Engineer: The target is an acetyltransferase, with this sequence: MNGTASIDARLAVRAYRPSDCAACALIYVRARIVAFPWRPATSFALADFERDSQDESVLVAERDGQVVGLLSVCPDERFIHLLFVDPDHHRTGVGRRLLAHALEALGPRVWLKCQQKNLPALAFYRSQGWSVTPGGADEVGPWSYVASPAANVAQP

The starting minibinder is: DEEEFERMLEELLRMMEAAGADEEVKRRFREYFYEQMEEYFRKAEEARSEEERERAYREFMEFVEIAFFIFSPLLSGKKSDKPPDAAV

Predicted starting complex, target first:
Amino acid sequence: MNGTASIDARLAVRAYRPSDCAACALIYVRARIVAFPWRPATSFALADFERDSQDESVLVAERDGQVVGLLSVCPDERFIHLLFVDPDHHRTGVGRRLLAHALEALGPRVWLKCQQKNLPALAFYRSQGWSVTPGGADEVGPWSYVASPAANVAQP
Amino acid sequence: DEEEFERMLEELLRMMEAAGADEEVKRRFREYFYEQMEEYFRKAEEARSEEERERAYREFMEFVEIAFFIFSPLLSGKKSDKPPDAAV
Repeated sequence: MNGTASIDARLAVRAYRPSDCAACALIYVRARIVAFPWRPATSFALADFERDSQDESVLVAERDGQVVGLLSVCPDERFIHLLFVDPDHHRTGVGRRLLAHALEALGPRVWLKCQQKNLPALAFYRSQGWSVTPGGADEVGPWSYVASPAANVAQP
Repeated sequence: DEEEFERMLEELLRMMEAAGADEEVKRRFREYFYEQMEEYFRKAEEARSEEERERAYREFMEFVEIAFFIFSPLLSGKKSDKPPDAAV
């Protein structure tokens, strides 16, 4: 009956619900430990997600009924504040789907900030056709403005 | 033309200052703007077709358009206080 076919995981993006809080908090800790090795892992707490996403619009990516990624935006500013994917799901299309959904909801253009030493994230944004422009610096180093391409431009 | 692009740069720098950018941020942006402008002129000079020349112009103007978008007064404010915090 179910030889080569299976009930495959479906990746879907939807609005955050309060019941997602524990999953998002865990992703927010786990993803930052991997992405920000220049910061002590003990500086990332489960309570951080609710604090940092307060008064923002949150999207979650769900696969097989499990939240595997999150995106938090300031919609009036078209600014993506947080974009994190569970490390176990990196390179499986979750980040791309979250960004595509944000563009559909907020377009024609959105933007974010990214540490210049976060080379994997910058490579990811560049692979999506996003522009990277030098910005400022904070206590951990210089960062860049990162902006989506024009809505009418075909992307490979 | 270079004069027009330099006027765009000065407008962008004024918008950045109004948004709270310090002198180091403005200096880095000025340097980057000139790098992009020089790249455009190089590509335009080396272009072997009108299509290639127009593509180079569009690439430069897209960079400029994005800068005006980011530093727009309508988009300035509290978001400039948030730290860089995105990873995938």

Analyst: All the structures and binding effects discussed here come from computation, and none is a laboratory measurement.

Engineer: What does F71M do in the binder's third helix?

Analyst: The model makes this variant less likely to bind, so the starting design remains the baseline. Binder Phe71 rests against target Tyr145. Methionine keeps that contact, and binder Arg58 gains one with target Gln155, but a flexible chain probably matches the tyrosine less well than a flat ring does.

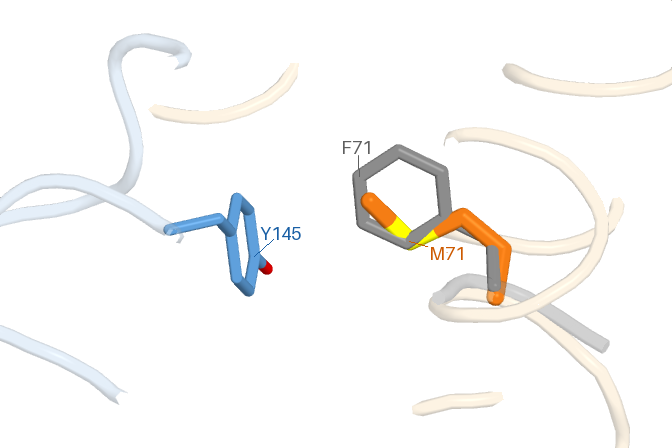
F71M beside target Tyr145, with the old side chain in gray, the new one in orange and target residues in blue. Each close-up shows one of several predicted models, with close polar atoms joined by dashes; some don't hold up in repeat predictions, and the text doesn't count them.

Engineer: How about K26L+V88I, in the second helix and at the tip of the tail?

Analyst: Predicted binding becomes less likely. Neither residue at binder position 26 holds a steady contact. Binder Val88 touches target Leu83, Val85 and Phe124, whereas isoleucine shifts to Ala121 and Phe124. Binder Ala86 gains contacts, but Asp85 loses its hydrogen bond to target Tyr28. The cost can't be assigned to either substitution alone.

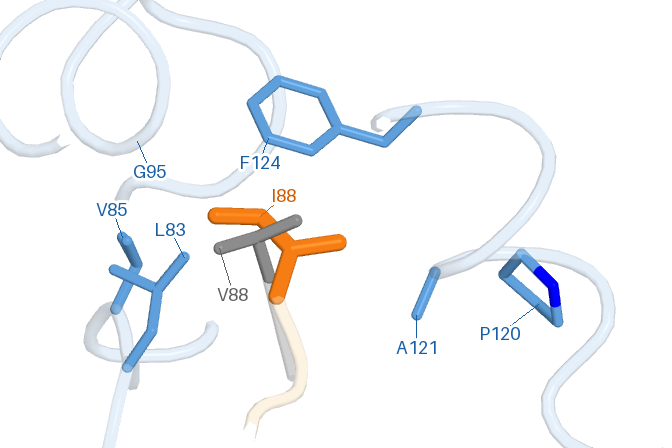
V88I among target Leu83, Val85, Ala121 and Phe124.

Engineer: And Y32K, in the second helix?

Analyst: It is far less likely to bind, by the model, which finds no reliable pose. Binder Tyr32 lies against target Thr133 and Pro134 and hydrogen bonds to the backbone of Val132. Lysine presumably cannot replace that broad ring and its hydroxyl.

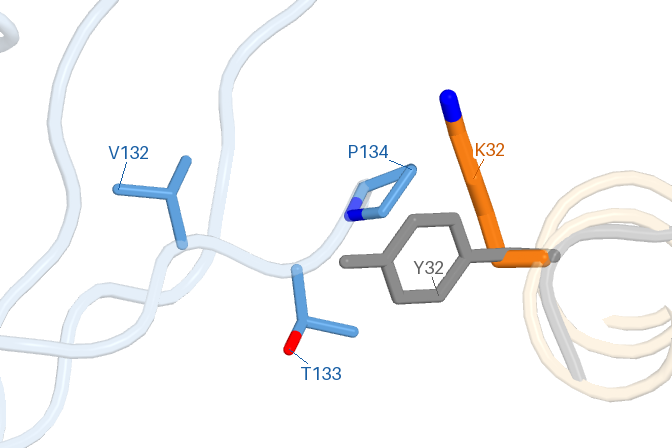
Y32K laid onto the earlier design's pose, near target Val132, Thr133 and Pro134.

Engineer: What happens with D85E in the tail?

Analyst: The predicted chance of binding hardly moves, and the baseline stands. Binder Asp85 hydrogen bonds to target Tyr28 but sits near the like charge of Asp52. The longer glutamate instead forms a salt bridge with target Arg39 and a backbone hydrogen bond with Leu83, still touching Leu82 and Phe84. The gains and losses may simply cancel.

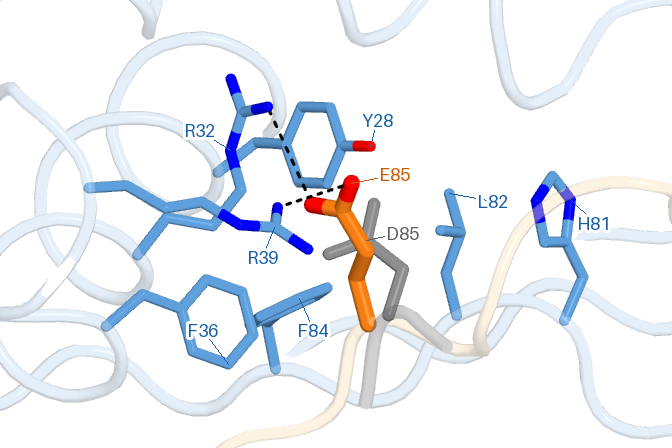
D85E with target Tyr28, Arg39, Leu82 and Phe84.

Engineer: What about V25S+K82R, in the second helix and the tail?

Analyst: This pair is more likely to bind, by the model, and becomes the baseline. Binder Val25 lies on target Gly135, while serine only grazes Gly135 and Gly136. At binder position 82, arginine trades lysine's salt bridge with target Glu56 for one with Asp52, adds a hydrogen bond to His81 and keeps the backbone bond to Lys113. Either substitution could account for the gain.

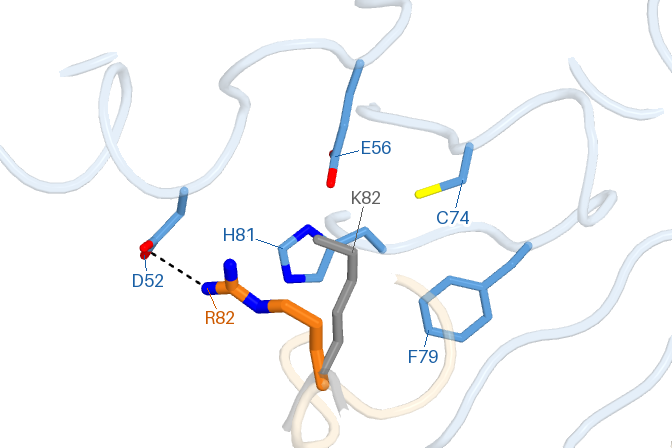
K82R near target Asp52, Glu56, Phe79 and His81.

Engineer: With those in place, what does R28I do in the second helix?

Analyst: The model rates binding as more likely, so Ile28 is carried forward too. Binder Arg28 hydrogen bonds to the backbone of target Gly136, whereas isoleucine settles against Pro134. A compact hydrophobic side chain on the proline ring seems worth more than a hydrogen bond from a long, mobile one.

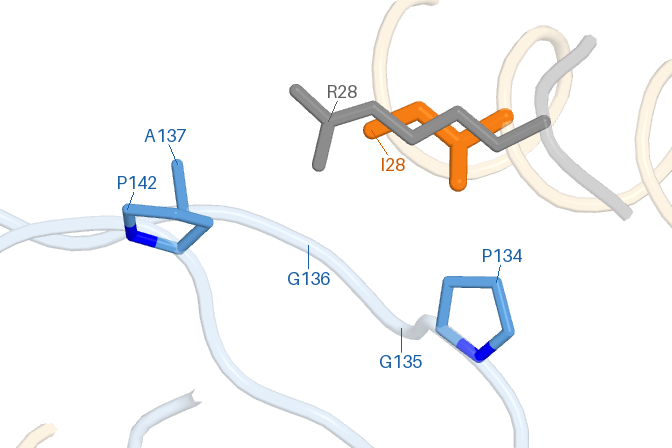
R28I alongside target Pro134, Gly135 and Gly136.

Engineer: How does S25Y+D81T fare?

Analyst: Binding is predicted to be far less likely, and the variant cannot be placed with confidence. In the baseline, binder Ser25 just brushes target Gly135 and Gly136, and Asp81 in the tail has no steady partner. Tyrosine may be too large so near the target's backbone, though the threonine could also contribute.

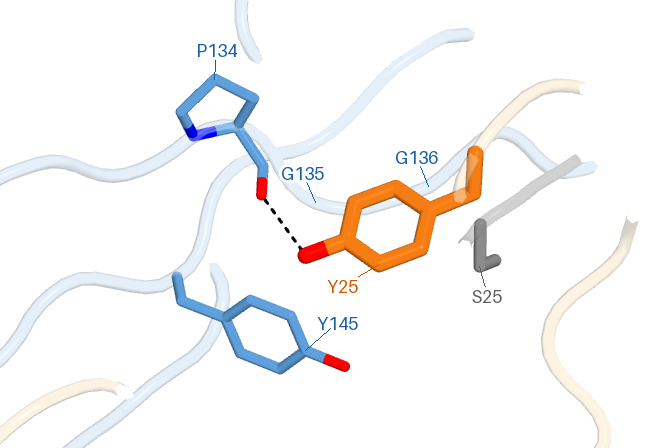
S25Y with target Pro134, Gly135, Gly136 and Tyr145.

Engineer: What about V88I by itself?

Analyst: By the model, it is about as likely to bind as the baseline, which keeps valine. Binder Val88 now contacts target Leu83 and Phe124, while isoleucine only skims Leu83, Val85, His90 and Gly95. The extra carbon brings no evident benefit. Since the baseline has changed, this doesn't prove that K26L causes the earlier pair's decline.

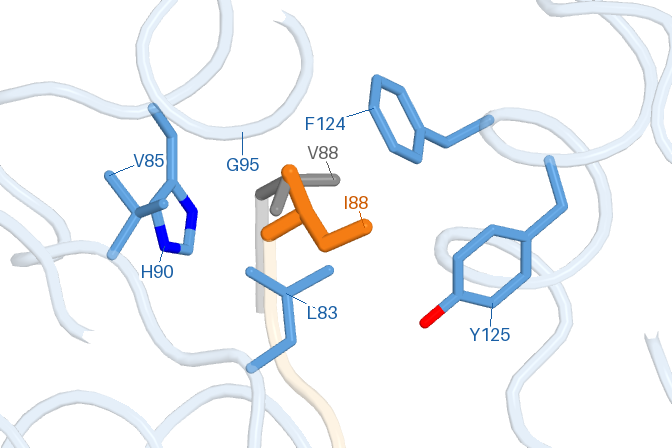
V88I near target Leu83, Val85, His90, Gly95 and Phe124.

Engineer: And removing a tail side chain with D85G?

Analyst: The predicted likelihood of binding stays about level, so aspartate stays. In this baseline, binder Asp85 leans on target Phe36, and glycine makes only faint contact with His81, Phe84 and Lys113. Binder Ala86 loses its backbone hydrogen bond to target Asn118, while Lys79 gains contact with target Glu56. With glutamate also neutral, this side chain appears to matter little.

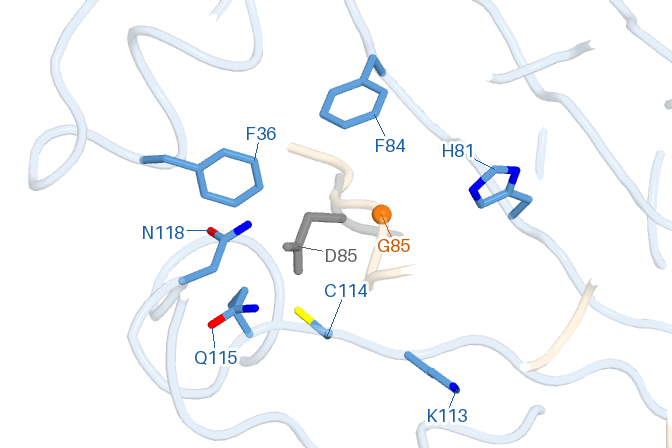
D85G among target Phe36, His81, Phe84 and Lys113.

Engineer: What comes of E24Y+V88Q?

Analyst: The model's chance of binding drops sharply. Binder Glu24, in the second helix, has no steady contact, and tyrosine there reaches target Gly136 and Ala137. Glutamine at binder position 88 keeps target Phe124 but swaps Leu83 for Pro120. A polar amide may suit that hydrophobic patch poorly, but the two effects aren't separated.

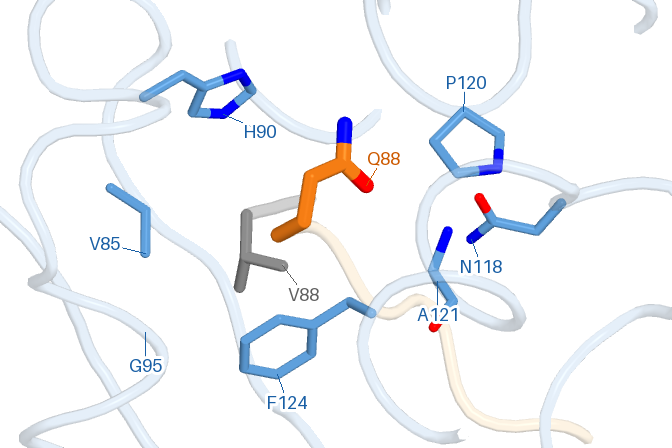
V88Q near target Val85, Pro120, Ala121 and Phe124.

Engineer: Next is I66R+R82T, in the third helix and the tail.

Analyst: That is far less likely to bind, by the model, and no dependable pose emerges. Binder Ile66 rests on target Arg109, so arginine could bring like charges together. Binder Arg82 only grazes target Arg51 and Asp52 in this baseline, and threonine removes its charge and reach. Either change might contribute.

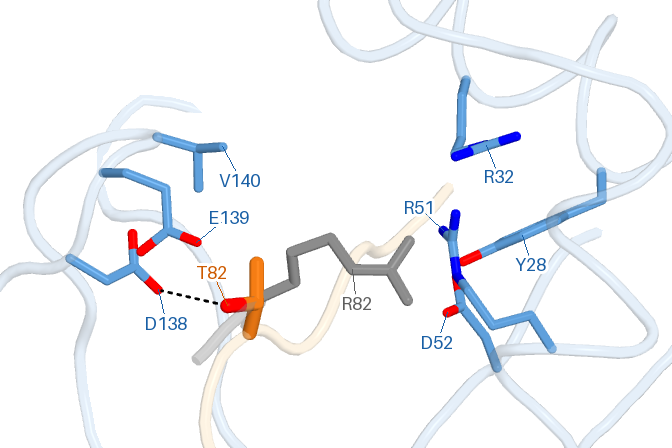
R82T with target Arg51 and Asp52 among the surrounding residues.

Engineer: What does a larger side chain do in the third helix, with I70W?

Analyst: It makes predicted binding much less likely. Binder Ile70 sits against target Trp111 and Tyr145, and tryptophan keeps both while adding Thr133. However, binder Phe69 loses target Arg109 and Val110, and Ala86 loses its bond to target Asn118. New contacts appear, including a salt bridge from binder Glu65 to target Arg109, but the bulky ring probably displaces the helix from a better fit.

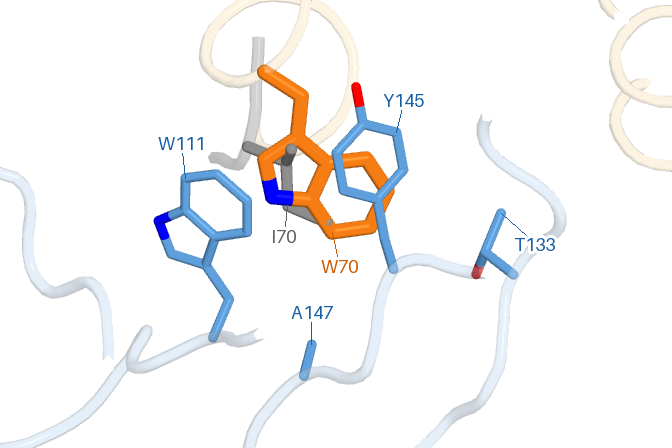
I70W against target Trp111, Thr133 and Tyr145.

Engineer: And P73A, further along that helix?

Analyst: The variant is more likely to bind, by the model, and is the new baseline. Binder Pro73 has no steady target contact. Alanine touches target Trp111, and neighboring binder Leu74 now meets both Trp111 and Tyr145. Proline lacks the backbone hydrogen that a helix uses for bonding, so replacing it plausibly lets this turn settle onto the aromatic patch.

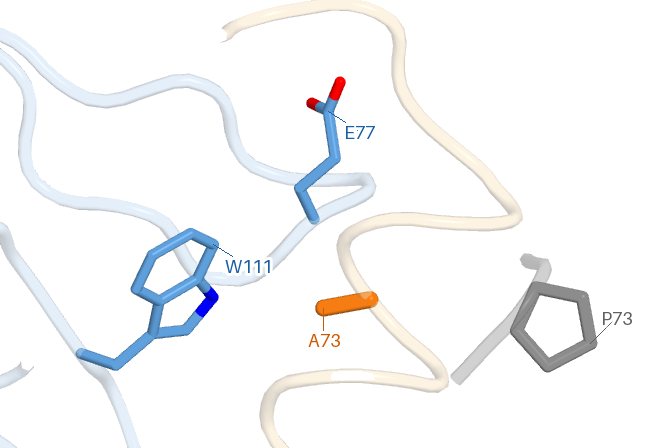
P73A with the old binder laid onto the new pose, near target Glu77 and Trp111.

Engineer: What about a smaller side chain with I70V?

Analyst: The model considers it less likely to bind. Like isoleucine, binder Val70 touches target Trp111 and Tyr145, but with one carbon fewer it probably fills the space less fully. Together with the tryptophan result, that suggests a narrow size preference.

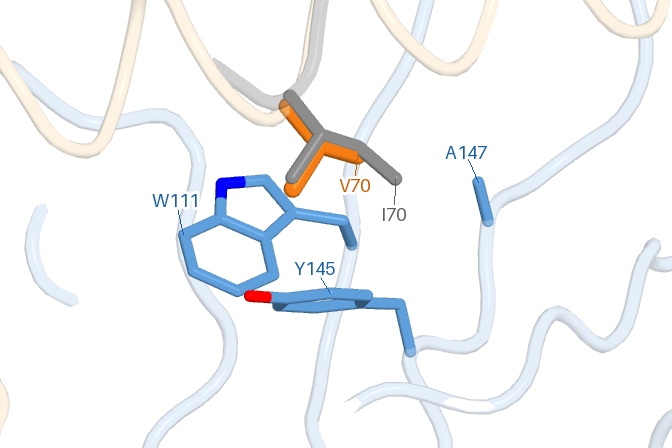
I70V beside target Trp111, Tyr145 and Ala147.

Engineer: Does E62D, earlier in that helix, change anything?

Analyst: Binding is predicted to be about equally likely, and the baseline is unchanged. Binder Glu62 forms a salt bridge with target Arg109 in the starting design, but by now it only brushes Arg109 and Ala150. The shorter aspartate has no steady contact, so there seems to be little to lose.

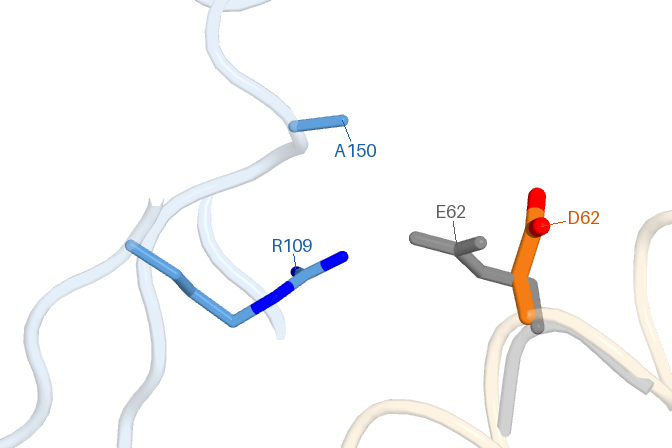
E62D near target Arg109 and Ala150.

Engineer: How does I66R+A87L compare?

Analyst: It comes out less likely to bind in the model. Binder position 66 leaves target Arg109, with the arginine hydrogen bonding to Ser131 instead. In the tail, leucine turns the light contacts of binder Ala87 into firmer ones with target Ala35 and Phe84, plus a backbone bond to Leu83, but binder Val88 loses that same leucine. Both variants containing I66R decline, which casts suspicion on it without isolating it.

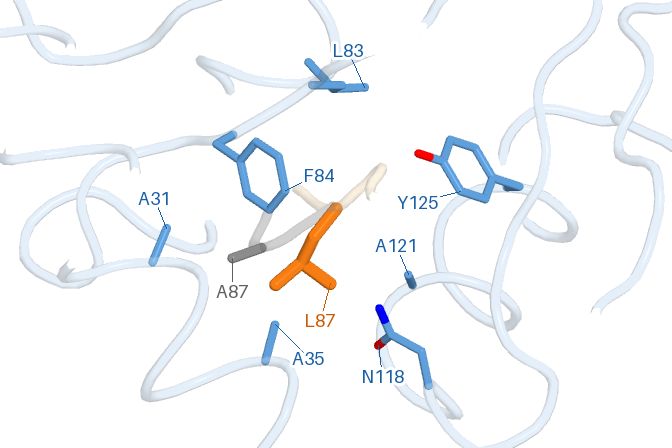
A87L among target Ala35, Leu83 and Phe84.

Engineer: And F71V, in the third helix?

Analyst: By the model, binding is less likely, so phenylalanine stays. Valine gives up the contact that binder Phe71 makes with target Tyr145, and binder Phe29 also loses target Thr133. Methionine keeps the tyrosine contact and still falls short, so the ring's shape probably matters as well as its reach.

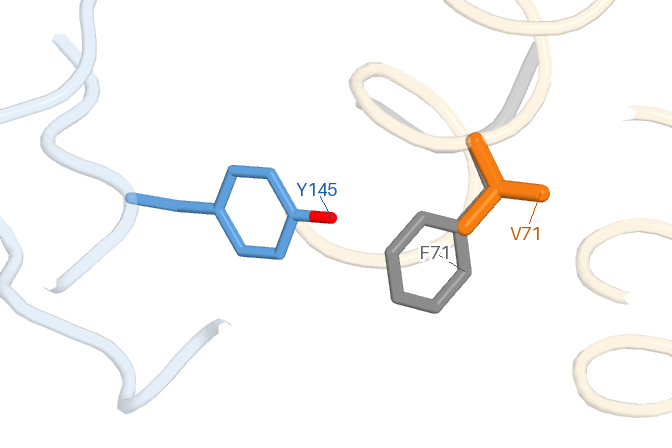
F71V beside target Tyr145.

Engineer: Which design is best overall?

Analyst: The one carrying V25S+R28I+P73A+K82R, which is far more likely to bind than the starting design, by the model, and has a confidently predicted interface. Its sequence is: DEEEFERMLEELLRMMEAAGADEESKRIFREYFYEQMEEYFRKAEEARSEEERERAYREFMEFVEIAFFIFSALLSGKKSDRPPDAAV

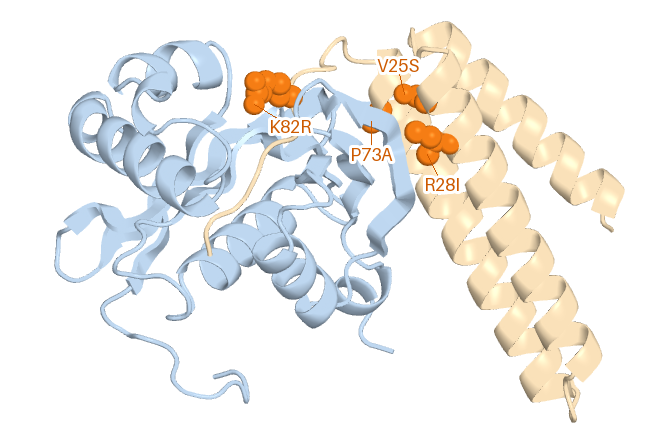
The whole final complex, with the target in pale blue, the binder in pale orange and the side chains that differ from the start as orange spheres.

Engineer: So what does this target want from a binder?

Analyst: The predictions favor a closely fitted hydrophobic face on the binder's third helix, covering target Trp111 and Tyr145. That means isoleucine at binder position 70, an aromatic ring at 71, and alanine in place of proline at 73, with Leu74 joining the patch. Binder Phe69 and Ile66 extend this face to target Arg109.

On the second helix, they favor binder Tyr32 and Ile28 against target Pro134, with Phe29 on target Thr133. Binder Ser25 hydrogen bonds to the backbone of target Gly135 in the final model, although its benefit is never separated from that of Arg82. In the tail, binder Pro84 rests on target Lys113, and a small hydrophobic residue at 88 meets target Leu83 and Phe124. Binder positions 62 and 85 tolerate the changes tried.

The predictions argue against lysine at binder position 32, a much larger or a smaller side chain at 70, and methionine or valine at 71. Bulk at 25, arginine at 66 and glutamine at 88 also look unfavorable, though that evidence comes only from paired substitutions.